# Nanobody substitutions at the sheet face of Nocardia EspG

The binder, a nanobody, covers a stretch of β-sheet and its bordering loops on the ESX secretion-associated protein EspG from Nocardia. The strands expose aromatic and aliphatic side chains mixed with glutamine and arginine, while the loops carry several aspartates and prolines. All structures and outcomes here are computed predictions, and none comes from an experiment.

Target sequence: MSESWALTDLEFKVLCDEYRQGEVPDPFTFTSRTRMADDYAFEVSETRRAMRTRFGGELGGFGGALAKPDIVVTLQAWDDQDFDNPKARTRAYAIRQRARGFVVTQRPGETMDHSGGFDIVGCDPRALADTVLGLVPFARAGRLPDMPIPDPAVVTDRGHGPGLSFISDNDDDYSSAYTATFLNTPATGTGYVQVTQGRSKFGPRGIVEMGLLWRDLPDDGRYVIPLGQPEPSATAMGTKRMIEWVDEQVAVVVARLDRNMETEE

Starting nanobody: EVQLVESGGGLVQPGRSLTLSCAASGFTFSLSFLGWYRQAPGKQRELVAAIHLRIRSYADSVKGRFTISRDNAKNSIYLQMNSLRPEDTALYYCARLGLNMSRNEALYWGQGTQVTVSS

Structure prediction before any mutation:
Amino acid sequence: MSESWALTDLEFKVLCDEYRQGEVPDPFTFTSRTRMADDYAFEVSETRRAMRTRFGGELGGFGGALAKPDIVVTLQAWDDQDFDNPKARTRAYAIRQRARGFVVTQRPGETMDHSGGFDIVGCDPRALADTVLGLVPFARAGRLPDMPIPDPAVVTDRGHGPGLSFISDNDDDYSSAYTATFLNTPATGTGYVQVTQGRSKFGPRGIVEMGLLWRDLPDDGRYVIPLGQPEPSATAMGTKRMIEWVDEQVAVVVARLDRNMETEE
Amino acid sequence: EVQLVESGGGLVQPGRSLTLSCAASGFTFSLSFLGWYRQAPGKQRELVAAIHLRIRSYADSVKGRFTISRDNAKNSIYLQMNSLRPEDTALYYCARLGLNMSRNEALYWGQGTQVTVSS
């Protein structure tokens, strides 16, 4: 039976003060509604006091997970036809720490930069991918073949070198046509999901991060593009395969943590 | 290496137009979140316009007057600024935004180009 907590925007910010040195994690936003610094400091103090009464202890271990995650899964999704509407924006931050899992979602505020509060749900750490991707509409894989996303200069060059009439006979011309159509087609929904190693004994440069950007095309389906790779390809991938992909990346991070003894388990 | 180089700033009279340009290199341009920020003297930097694929987003203060566009073949984004007002006077920055798309946060900034609207 999973526990859940509904926090105000300031209550969550207070947790971040306590456990993250004041930093609200991506993809979340927080903007104070209080103009005067003295009034803000008072509100923080009163909020911290009220939280001890309202929540008692450590929110089922969430504070520790927030401070020292093993694995973080982040997601943000939007409606391409309503991009500036906070109510059409999904923002999630999921944590695995040892045998515990938590998924945090932001409720929309009055602007893109404000929060209407945060919901925290405890879950099985093996269900993070399913839970996080379940926050966005289900989609089937699209029907187009793999589409290289080339550098625009390379696309305009068409792969023909100067001084030599080299005829490139390959599917790149057709792939370029599909790519151009793909990039120019308005999506119905777009988002990303990232898996980040929470900590490393080697510091920040020992942290690995893997992610997918997706686009849902009308009357077609979902395509993903790997983040942080040179010359990526867009490939058809539906929700079910995306969940498996995230689980695979979590397994990669778990293996790294075990090899380096980043956690005692 | 990420590079963002702005141009097209200048001194203009109120009601006139300017086009800012930003040449980008060192990253996958067509997939990136890109935008224009501005910073007036004594004020915080603010997001003016952002573009990602087919999505364009604008600050309320410039909607209907400013248009962001991109040319993937030239690795460039543009800001067409029409009906300029004195309050548009600022240093304008080209920026690469992070995936969180926070209005107060960008991964990389250009050097900026000055726009001065004065009668």

Residues are numbered sequentially along each chain, not by an antibody scheme. Each mutant is made from and compared with the parent, meaning the best design so far.

At the start, the binder's CDR1 lays Leu31 against target Ile149 and Ile225, and Phe33 against target Trp78. Binder Ile55 and Ser57 in CDR2 gather with Met101 in CDR3 around target Phe83. CDR3 also reaches target Asp26 and Asp113.

## The Asp26 loop and the sheet of EspG

The N100S mutant is predicted to leave binding about the same. Binder Asn100 hydrogen-bonds to target Asp26, rests against Asp26 and Pro27, and makes a backbone hydrogen bond to target Gln76. Serine keeps only the packing against Asp26, which suggests that the other contacts add little here. The parent keeps asparagine.

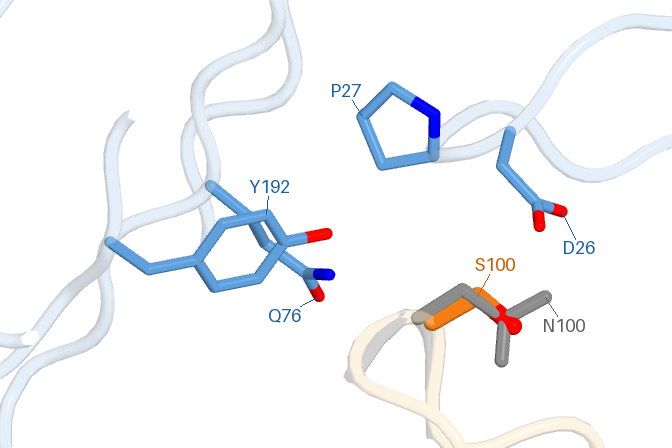
N100S beside target Asp26, Pro27 and Gln76, with the old side chain in gray, the new one in orange and target residues in blue. These views use one predicted model apiece and draw its polar contacts as dashes; a bond that most other predictions lack is treated as absent in the text.

Together, L31F and H52S are predicted to weaken binding. In the parent, Leu31 fits against target Ile149 and Ile225, while His52 only grazes target Trp78, Thr190 and Leu213. The mutant has no reliable placement on EspG. A phenyl ring may crowd the two isoleucines, or serine may leave a gap over the sheet, but the effects cannot be separated.

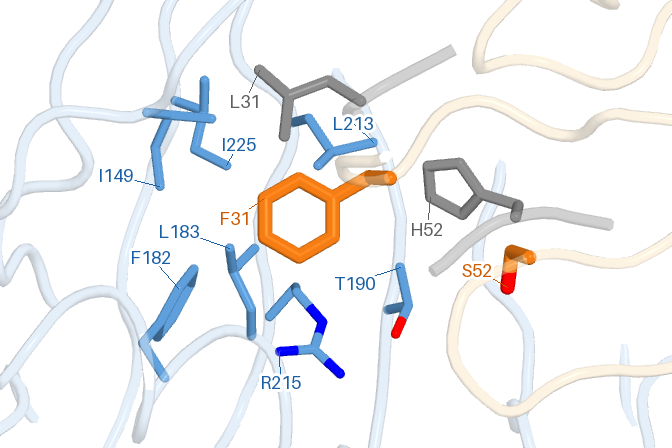
L31F and H52S with target Ile149, Thr190, Leu213 and Ile225.

Combining I55R, S57T and N100E is predicted to weaken binding greatly. Binder Ile55 normally lies against target Trp78, Asp80 and Phe83, and binder Ser57 and Asn100 hydrogen-bond to target Asp84 and Asp26, respectively. No dependable complex emerges to show the new contacts. Glutamate would bring negative charge toward Asp26, and arginine would put a charge on a largely aromatic patch, so either could contribute.

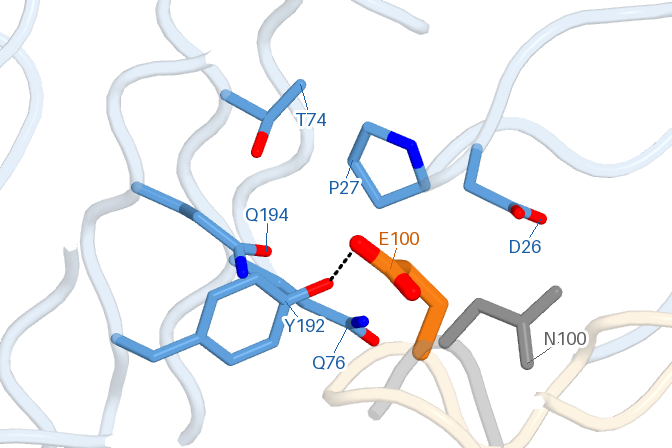
N100E with target Asp26, Pro27, Gln76 and Tyr192.

## Around target Trp78 and Phe83

On its own, S57F is predicted to weaken binding sharply. The binder's small serine sits against target Phe83 and hydrogen-bonds to target Asp84. Phenylalanine cannot make that bond and needs much more room. The mutant's placement is uncertain, but a reasonable inference is that this spot has no space for a ring, even with an aromatic neighbor.

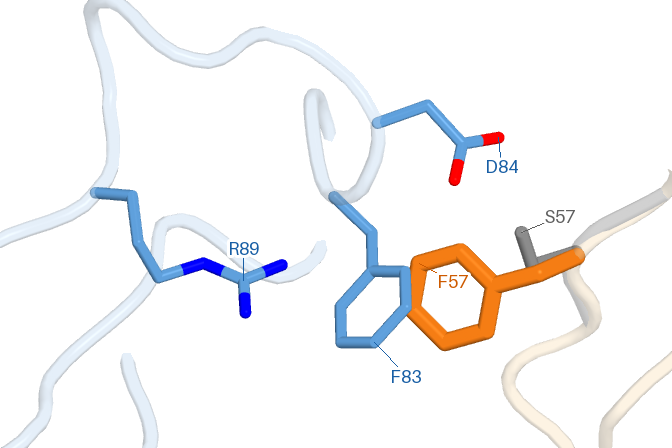
S57F laid onto the parent's pose, with target Phe83, Asp84 and Arg89.

The triple mutant R54Q, I55N, M101I shows essentially no change in predicted binding. Binder Gln54 keeps arginine's contact with target Asn184 and adds Pro186. Binder Asn55 gives up target Trp78, stays on Phe83 and hydrogen-bonds to Asp80, while binder Ile101 covers Trp78 and Phe83 as methionine does. The salt bridge from binder Arg103 to target Asp113 is lost. Gains and losses may cancel, and the starting design remains the parent.

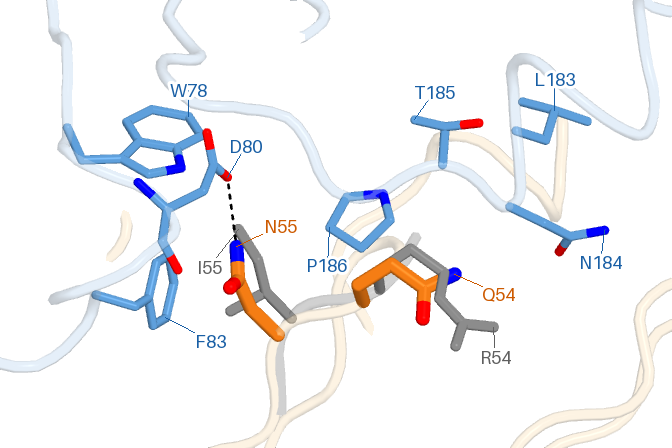
R54Q and I55N with target Trp78, Asp80, Phe83, Asn184 and Pro186.

L31I, H52I and R56I together are predicted to strengthen binding greatly. Binder Ile31 holds the same target pair as leucine, Ile149 and Ile225. Where His52 only brushes the sheet, binder Ile52 settles against target Phe83. Binder position 56 has no lasting contact with either side chain.

Contacts also appear elsewhere: binder Thr28 meets target Pro232, binder Phe33 meets target Leu213, and binder Leu99 meets target Gln194. A nonpolar residue at 52 plausibly suits the aromatic patch, and the whole nanobody may seat more closely, although no single substitution can take the credit. All three pass into the new parent.

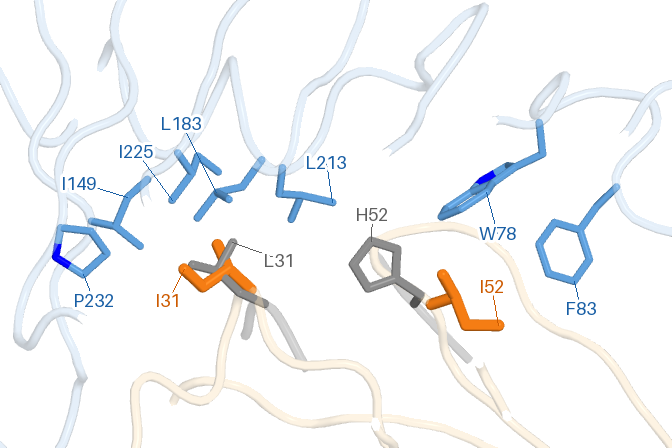
L31I and H52I with target Trp78, Phe83, Ile149 and Ile225.

F33L is predicted to weaken binding by a wide margin. Binder Phe33 spans target Trp78 and Leu213, whereas leucine holds no steady contact. Binder Ile55 picks up Trp78, but binder Ile52 loses target Phe83 and binder Leu99 loses target Gln194. Hydrophobicity alone thus seems insufficient at 33. The reach and flat face of the ring probably matter, both for covering the sheet and for supporting neighboring contacts.

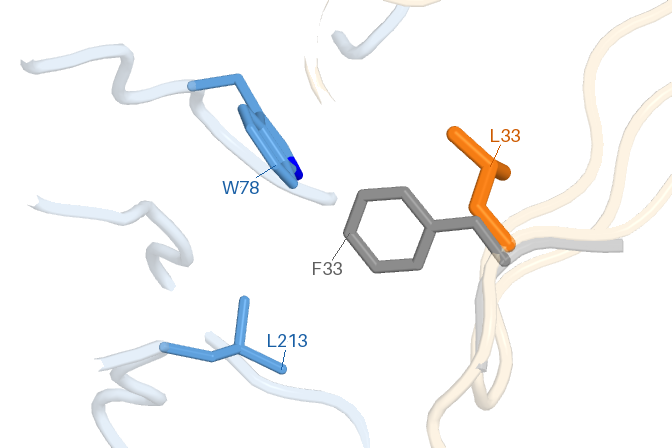
F33L with target Trp78 and Leu213.

A mutant carrying S30V, R54E and M101Y is predicted to weaken binding severely. Binder Val30 rests on target Leu183, which serine hardly reaches. Binder Arg54 lies along target Asn184, Thr185 and Pro186 and hydrogen-bonds to the Asn184 backbone. Glutamate keeps Pro186, bonds to the backbone of target Ala187 and pairs with target Arg215, but also sits near the like charge of target Asp80.

Binder Tyr101 retains target Phe83 but not Trp78, and the parent's contacts with target Pro232 and Gln194 disappear, as does that of binder Phe33 with target Leu213. The new salt bridge apparently cannot pay for these changes.

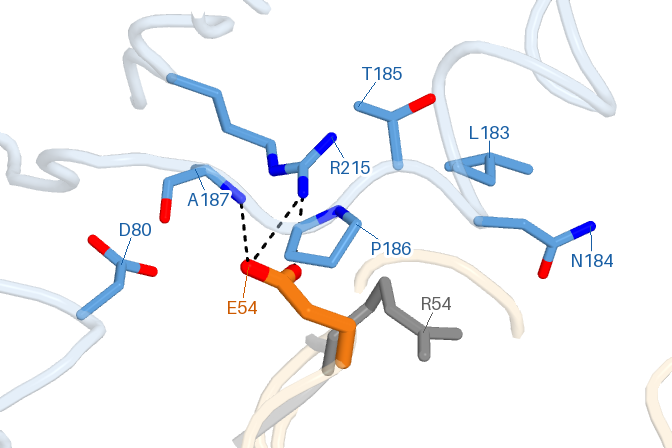
R54E with target Asp80, Asn184, Pro186, Ala187 and Arg215.

Pairing F33D with S57G is predicted to weaken binding greatly. Aspartate replaces the binder ring that covers target Trp78 and Leu213, and glycine removes the side chain that meets target Phe83 and Asp84. The mutant cannot be placed with confidence. A carboxylate on that nonpolar surface is probably costly, in keeping with F33L, though glycine may add its own penalty.

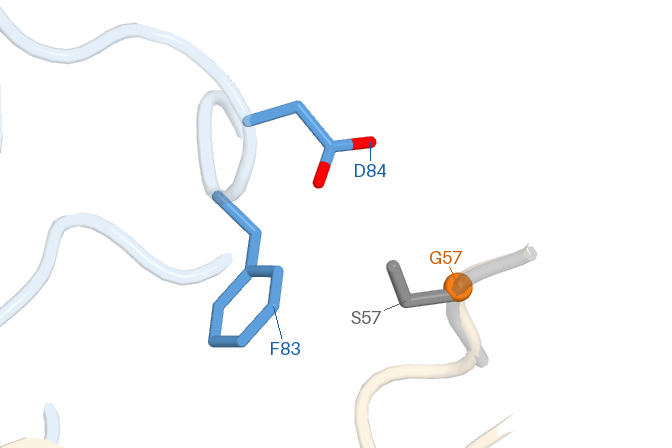
S57G laid onto the parent's pose, with target Phe83 and Asp84.

With I52L, N100S and M101Y, predicted binding stays roughly level. Binder position 52 moves from target Phe83 to Trp78, while binder Tyr101 leaves Trp78 and lies against target Phe83 and Met112. Binder Ser100 trades the hydrogen bond to target Asp26 for a backbone bond to target Gln76.

Among the neighbors, binder Phe33 exchanges target Leu213 for Phe83, binder Ile55 gains Trp78, and binder Arg103 lets go of target Asp113. Both target rings stay covered, which may explain the tolerance. Tyr101 is therefore acceptable in at least this setting, but the parent is unchanged.

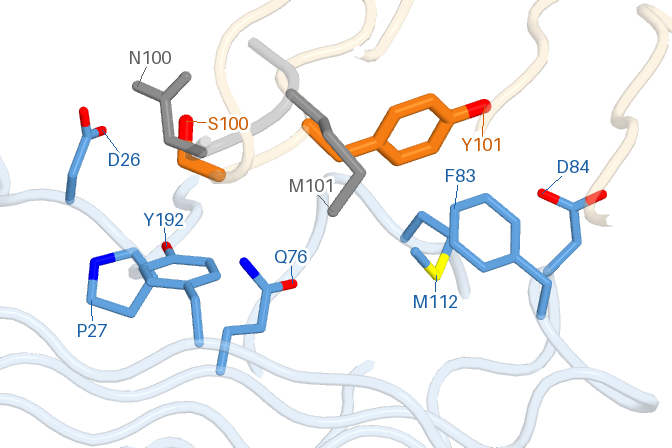
N100S and M101Y with target Asp26, Gln76, Phe83 and Met112.

## Target Leu213, Arg215 and the CDR3 edge

The combination of I52V, L53Y and N100V is predicted to weaken binding markedly. In the parent, Ile52 touches target Phe83, Leu53 lies on target Leu213 and Arg215, and Asn100 hydrogen-bonds to target Asp26. The mutant gives no trustworthy pose. Tyrosine may be too bulky at 53, while the valines shorten one nonpolar side chain and remove a polar partner for Asp26.

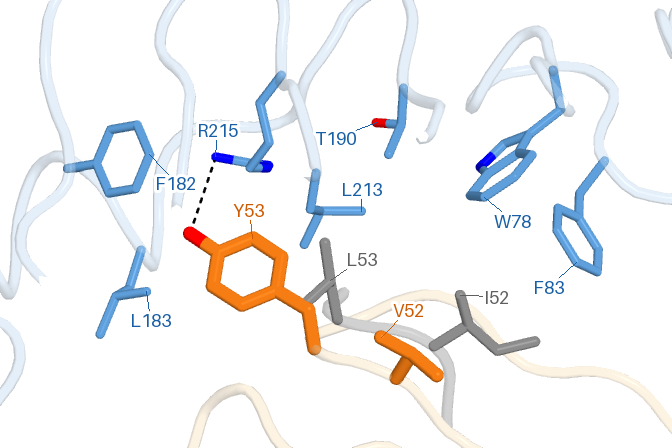
L53Y and I52V with target Trp78, Phe83, Leu213 and Arg215.

N100S alone, now on the parent carrying Ile31, Ile52 and Ile56, is predicted to make no real difference to binding. Serine both touches and hydrogen-bonds to target Asp26, as asparagine does. Either small polar side chain appears to serve, and the substitution is not carried forward here.

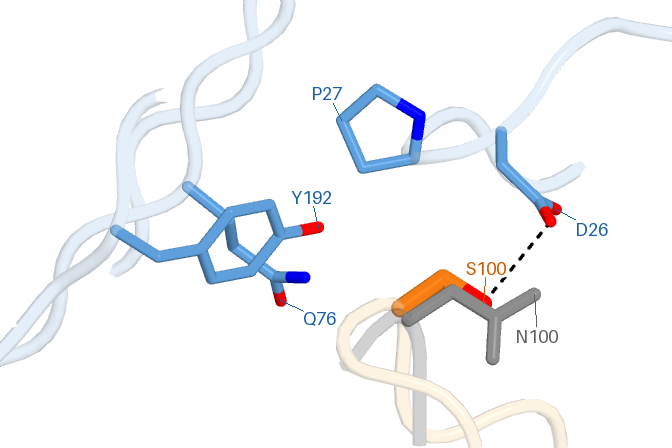
N100S with target Asp26, Pro27, Gln76 and Tyr192.

S30F with L53Q is predicted to weaken binding substantially. Binder Ser30 only skims the target, whereas phenylalanine presses on target Ile149, Leu183, Arg215 and Ile225. Binder Gln53 hydrogen-bonds to Arg215 but loses leucine's contact with target Leu213. The nanobody shifts, parting binder Leu99 from target Leu227 and breaking the salt bridge from binder Arg103 to target Asp113. The added local contacts seem to come at the expense of the overall fit.

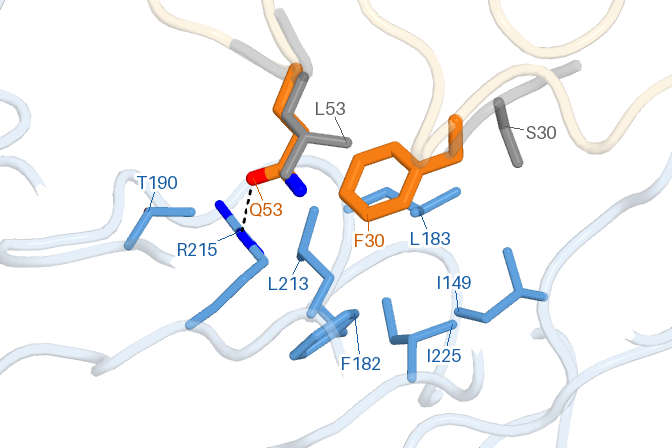
S30F and L53Q with target Ile149, Leu183, Leu213, Arg215 and Ile225.

The single substitution G98R is predicted to strengthen binding. Neither glycine nor arginine at this CDR3 position makes a persistent target contact, so the contacts do not explain the gain. Arginine might restrain the loop or complement the acidic surface nearby. This mutant becomes the parent.

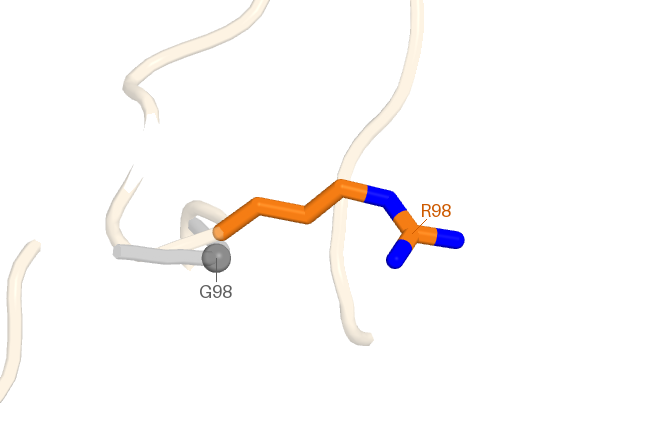
G98R in the binder, with no target residue near enough to be drawn.

## CDR1 and the proline-bearing loops of EspG

F27E plus R54L is predicted to weaken binding greatly. In the parent, Phe27 lightly touches target Asp151 and Arg54 follows target residues Asn184 to Pro186. The mutant docks differently: its Glu27 meets target Arg205 and Val208 and forms a salt bridge with Arg256, while its Leu54 lies on target Phe166 and Leu213. These contacts belong to another arrangement, so they do not add to the parent's interface.

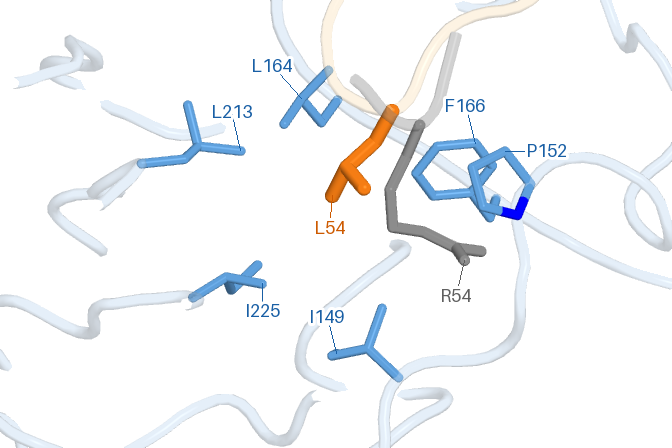
R54L with the parent laid onto the new pose, showing target Leu164, Phe166 and Leu213.

Introducing S30E and R54Y is predicted to weaken binding sharply. The nanobody again adopts a different pose. Binder position 30 trades faint contacts with target Ile149, Pro150 and Leu183 for a faint one with Gly228. Binder Tyr54 sits on target Ile149, Pro152, Ile225 and Pro232, away from arginine's site. This mutant and the previous one both put a more hydrophobic residue at 54 and a glutamate in CDR1, and either feature could unseat the binder.

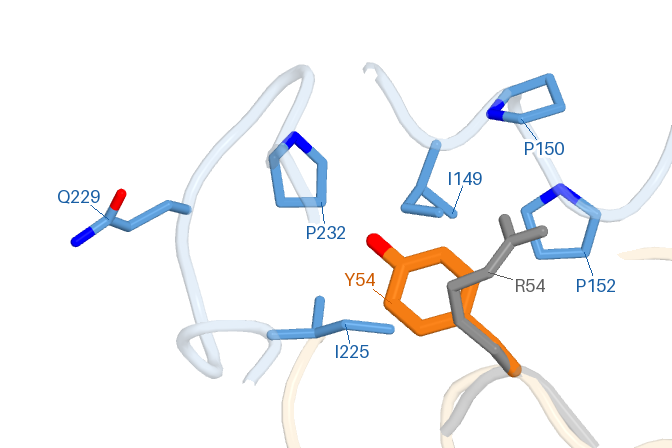
R54Y with the parent laid onto the new pose, showing target Ile149, Pro152, Ile225 and Pro232.

T28Y together with N100S is predicted to strengthen binding. Binder Thr28 reaches only target Pro232. Tyrosine keeps that contact, extends along target Ile149, Pro150, Asp151 and Pro152, and hydrogen-bonds to the backbone of target Glu231. Aromatic rings generally pack well against prolines, which suits this rim.

Binder Ser100 keeps the hydrogen bond to target Asp26 and adds target Pro27 and a backbone bond to target Gln76. Binder Arg98 now forms a salt bridge with Asp26. Because N100S alone is neutral in earlier parents, tyrosine is the likelier source of the gain, but serine may also help by making room for Arg98. Both substitutions are kept.

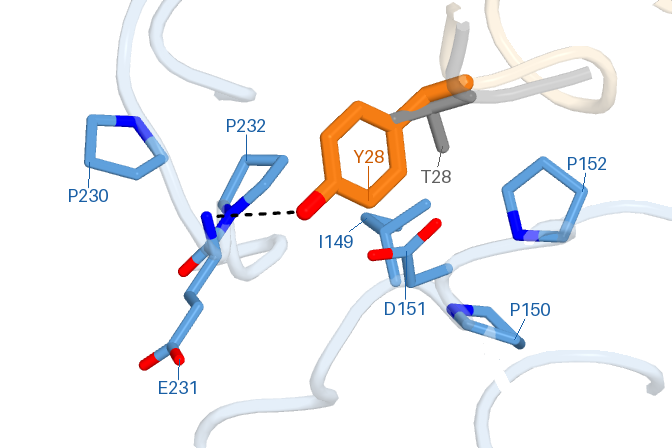
T28Y with target Ile149, Pro150, Asp151, Pro152, Glu231 and Pro232.

## The whole interface

The best design carries T28Y, L31I, H52I, R56I, G98R and N100S. Together they are predicted to strengthen binding greatly over the start, and the interface is modelled with confidence.

Final nanobody: EVQLVESGGGLVQPGRSLTLSCAASGFYFSISFLGWYRQAPGKQRELVAAIILRIISYADSVKGRFTISRDNAKNSIYLQMNSLRPEDTALYYCARLRLSMSRNEALYWGQGTQVTVSS

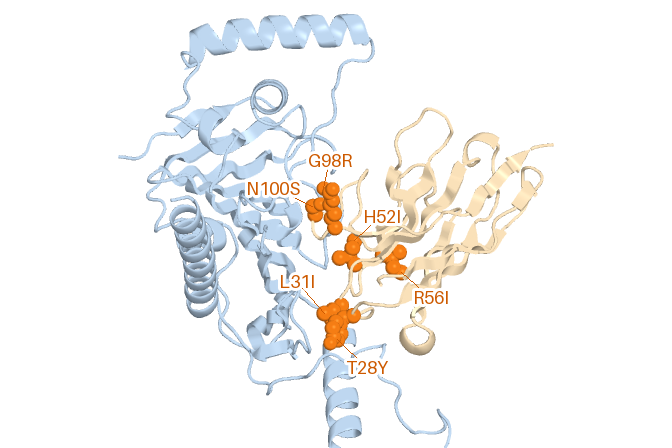
The final complex, with EspG in pale blue, the nanobody in pale orange and the side chains that differ from the start as orange spheres.

The predictions favor a closely fitted nonpolar center. Binder position 33 is best served by phenylalanine across target Trp78 and Leu213, where leucine falls well short. Aliphatic binder residues surround it: Ile31 on target Ile149 and Ile225, Leu53 on target Leu213 and Arg215, and Leu99 on target Tyr192, Gln194 and Leu227. Binder positions 52, 55 and 101 enclose target Phe83 and accept some variation when both it and Trp78 stay covered.

At the rim, the favored binder has tyrosine at 28 for the target's prolines, a small serine at 57, and a long polar residue at 54, either arginine or, in one combination, glutamine. Serine or asparagine at 100 and arginine at 98 suit the area around target Asp26. Binder Arg103 pairs with target Asp113, although some mutants lose that bridge at no net predicted cost.

The predictions argue most directly against losing the ring at binder position 33 or adding one at 57. From combined substitutions only, they also disfavor new acidic residues facing this aspartate-lined site, rings at 30, 31 or 53, and hydrophobic residues at 54. Extra contacts are favored only when the nanobody keeps its seat on the sheet.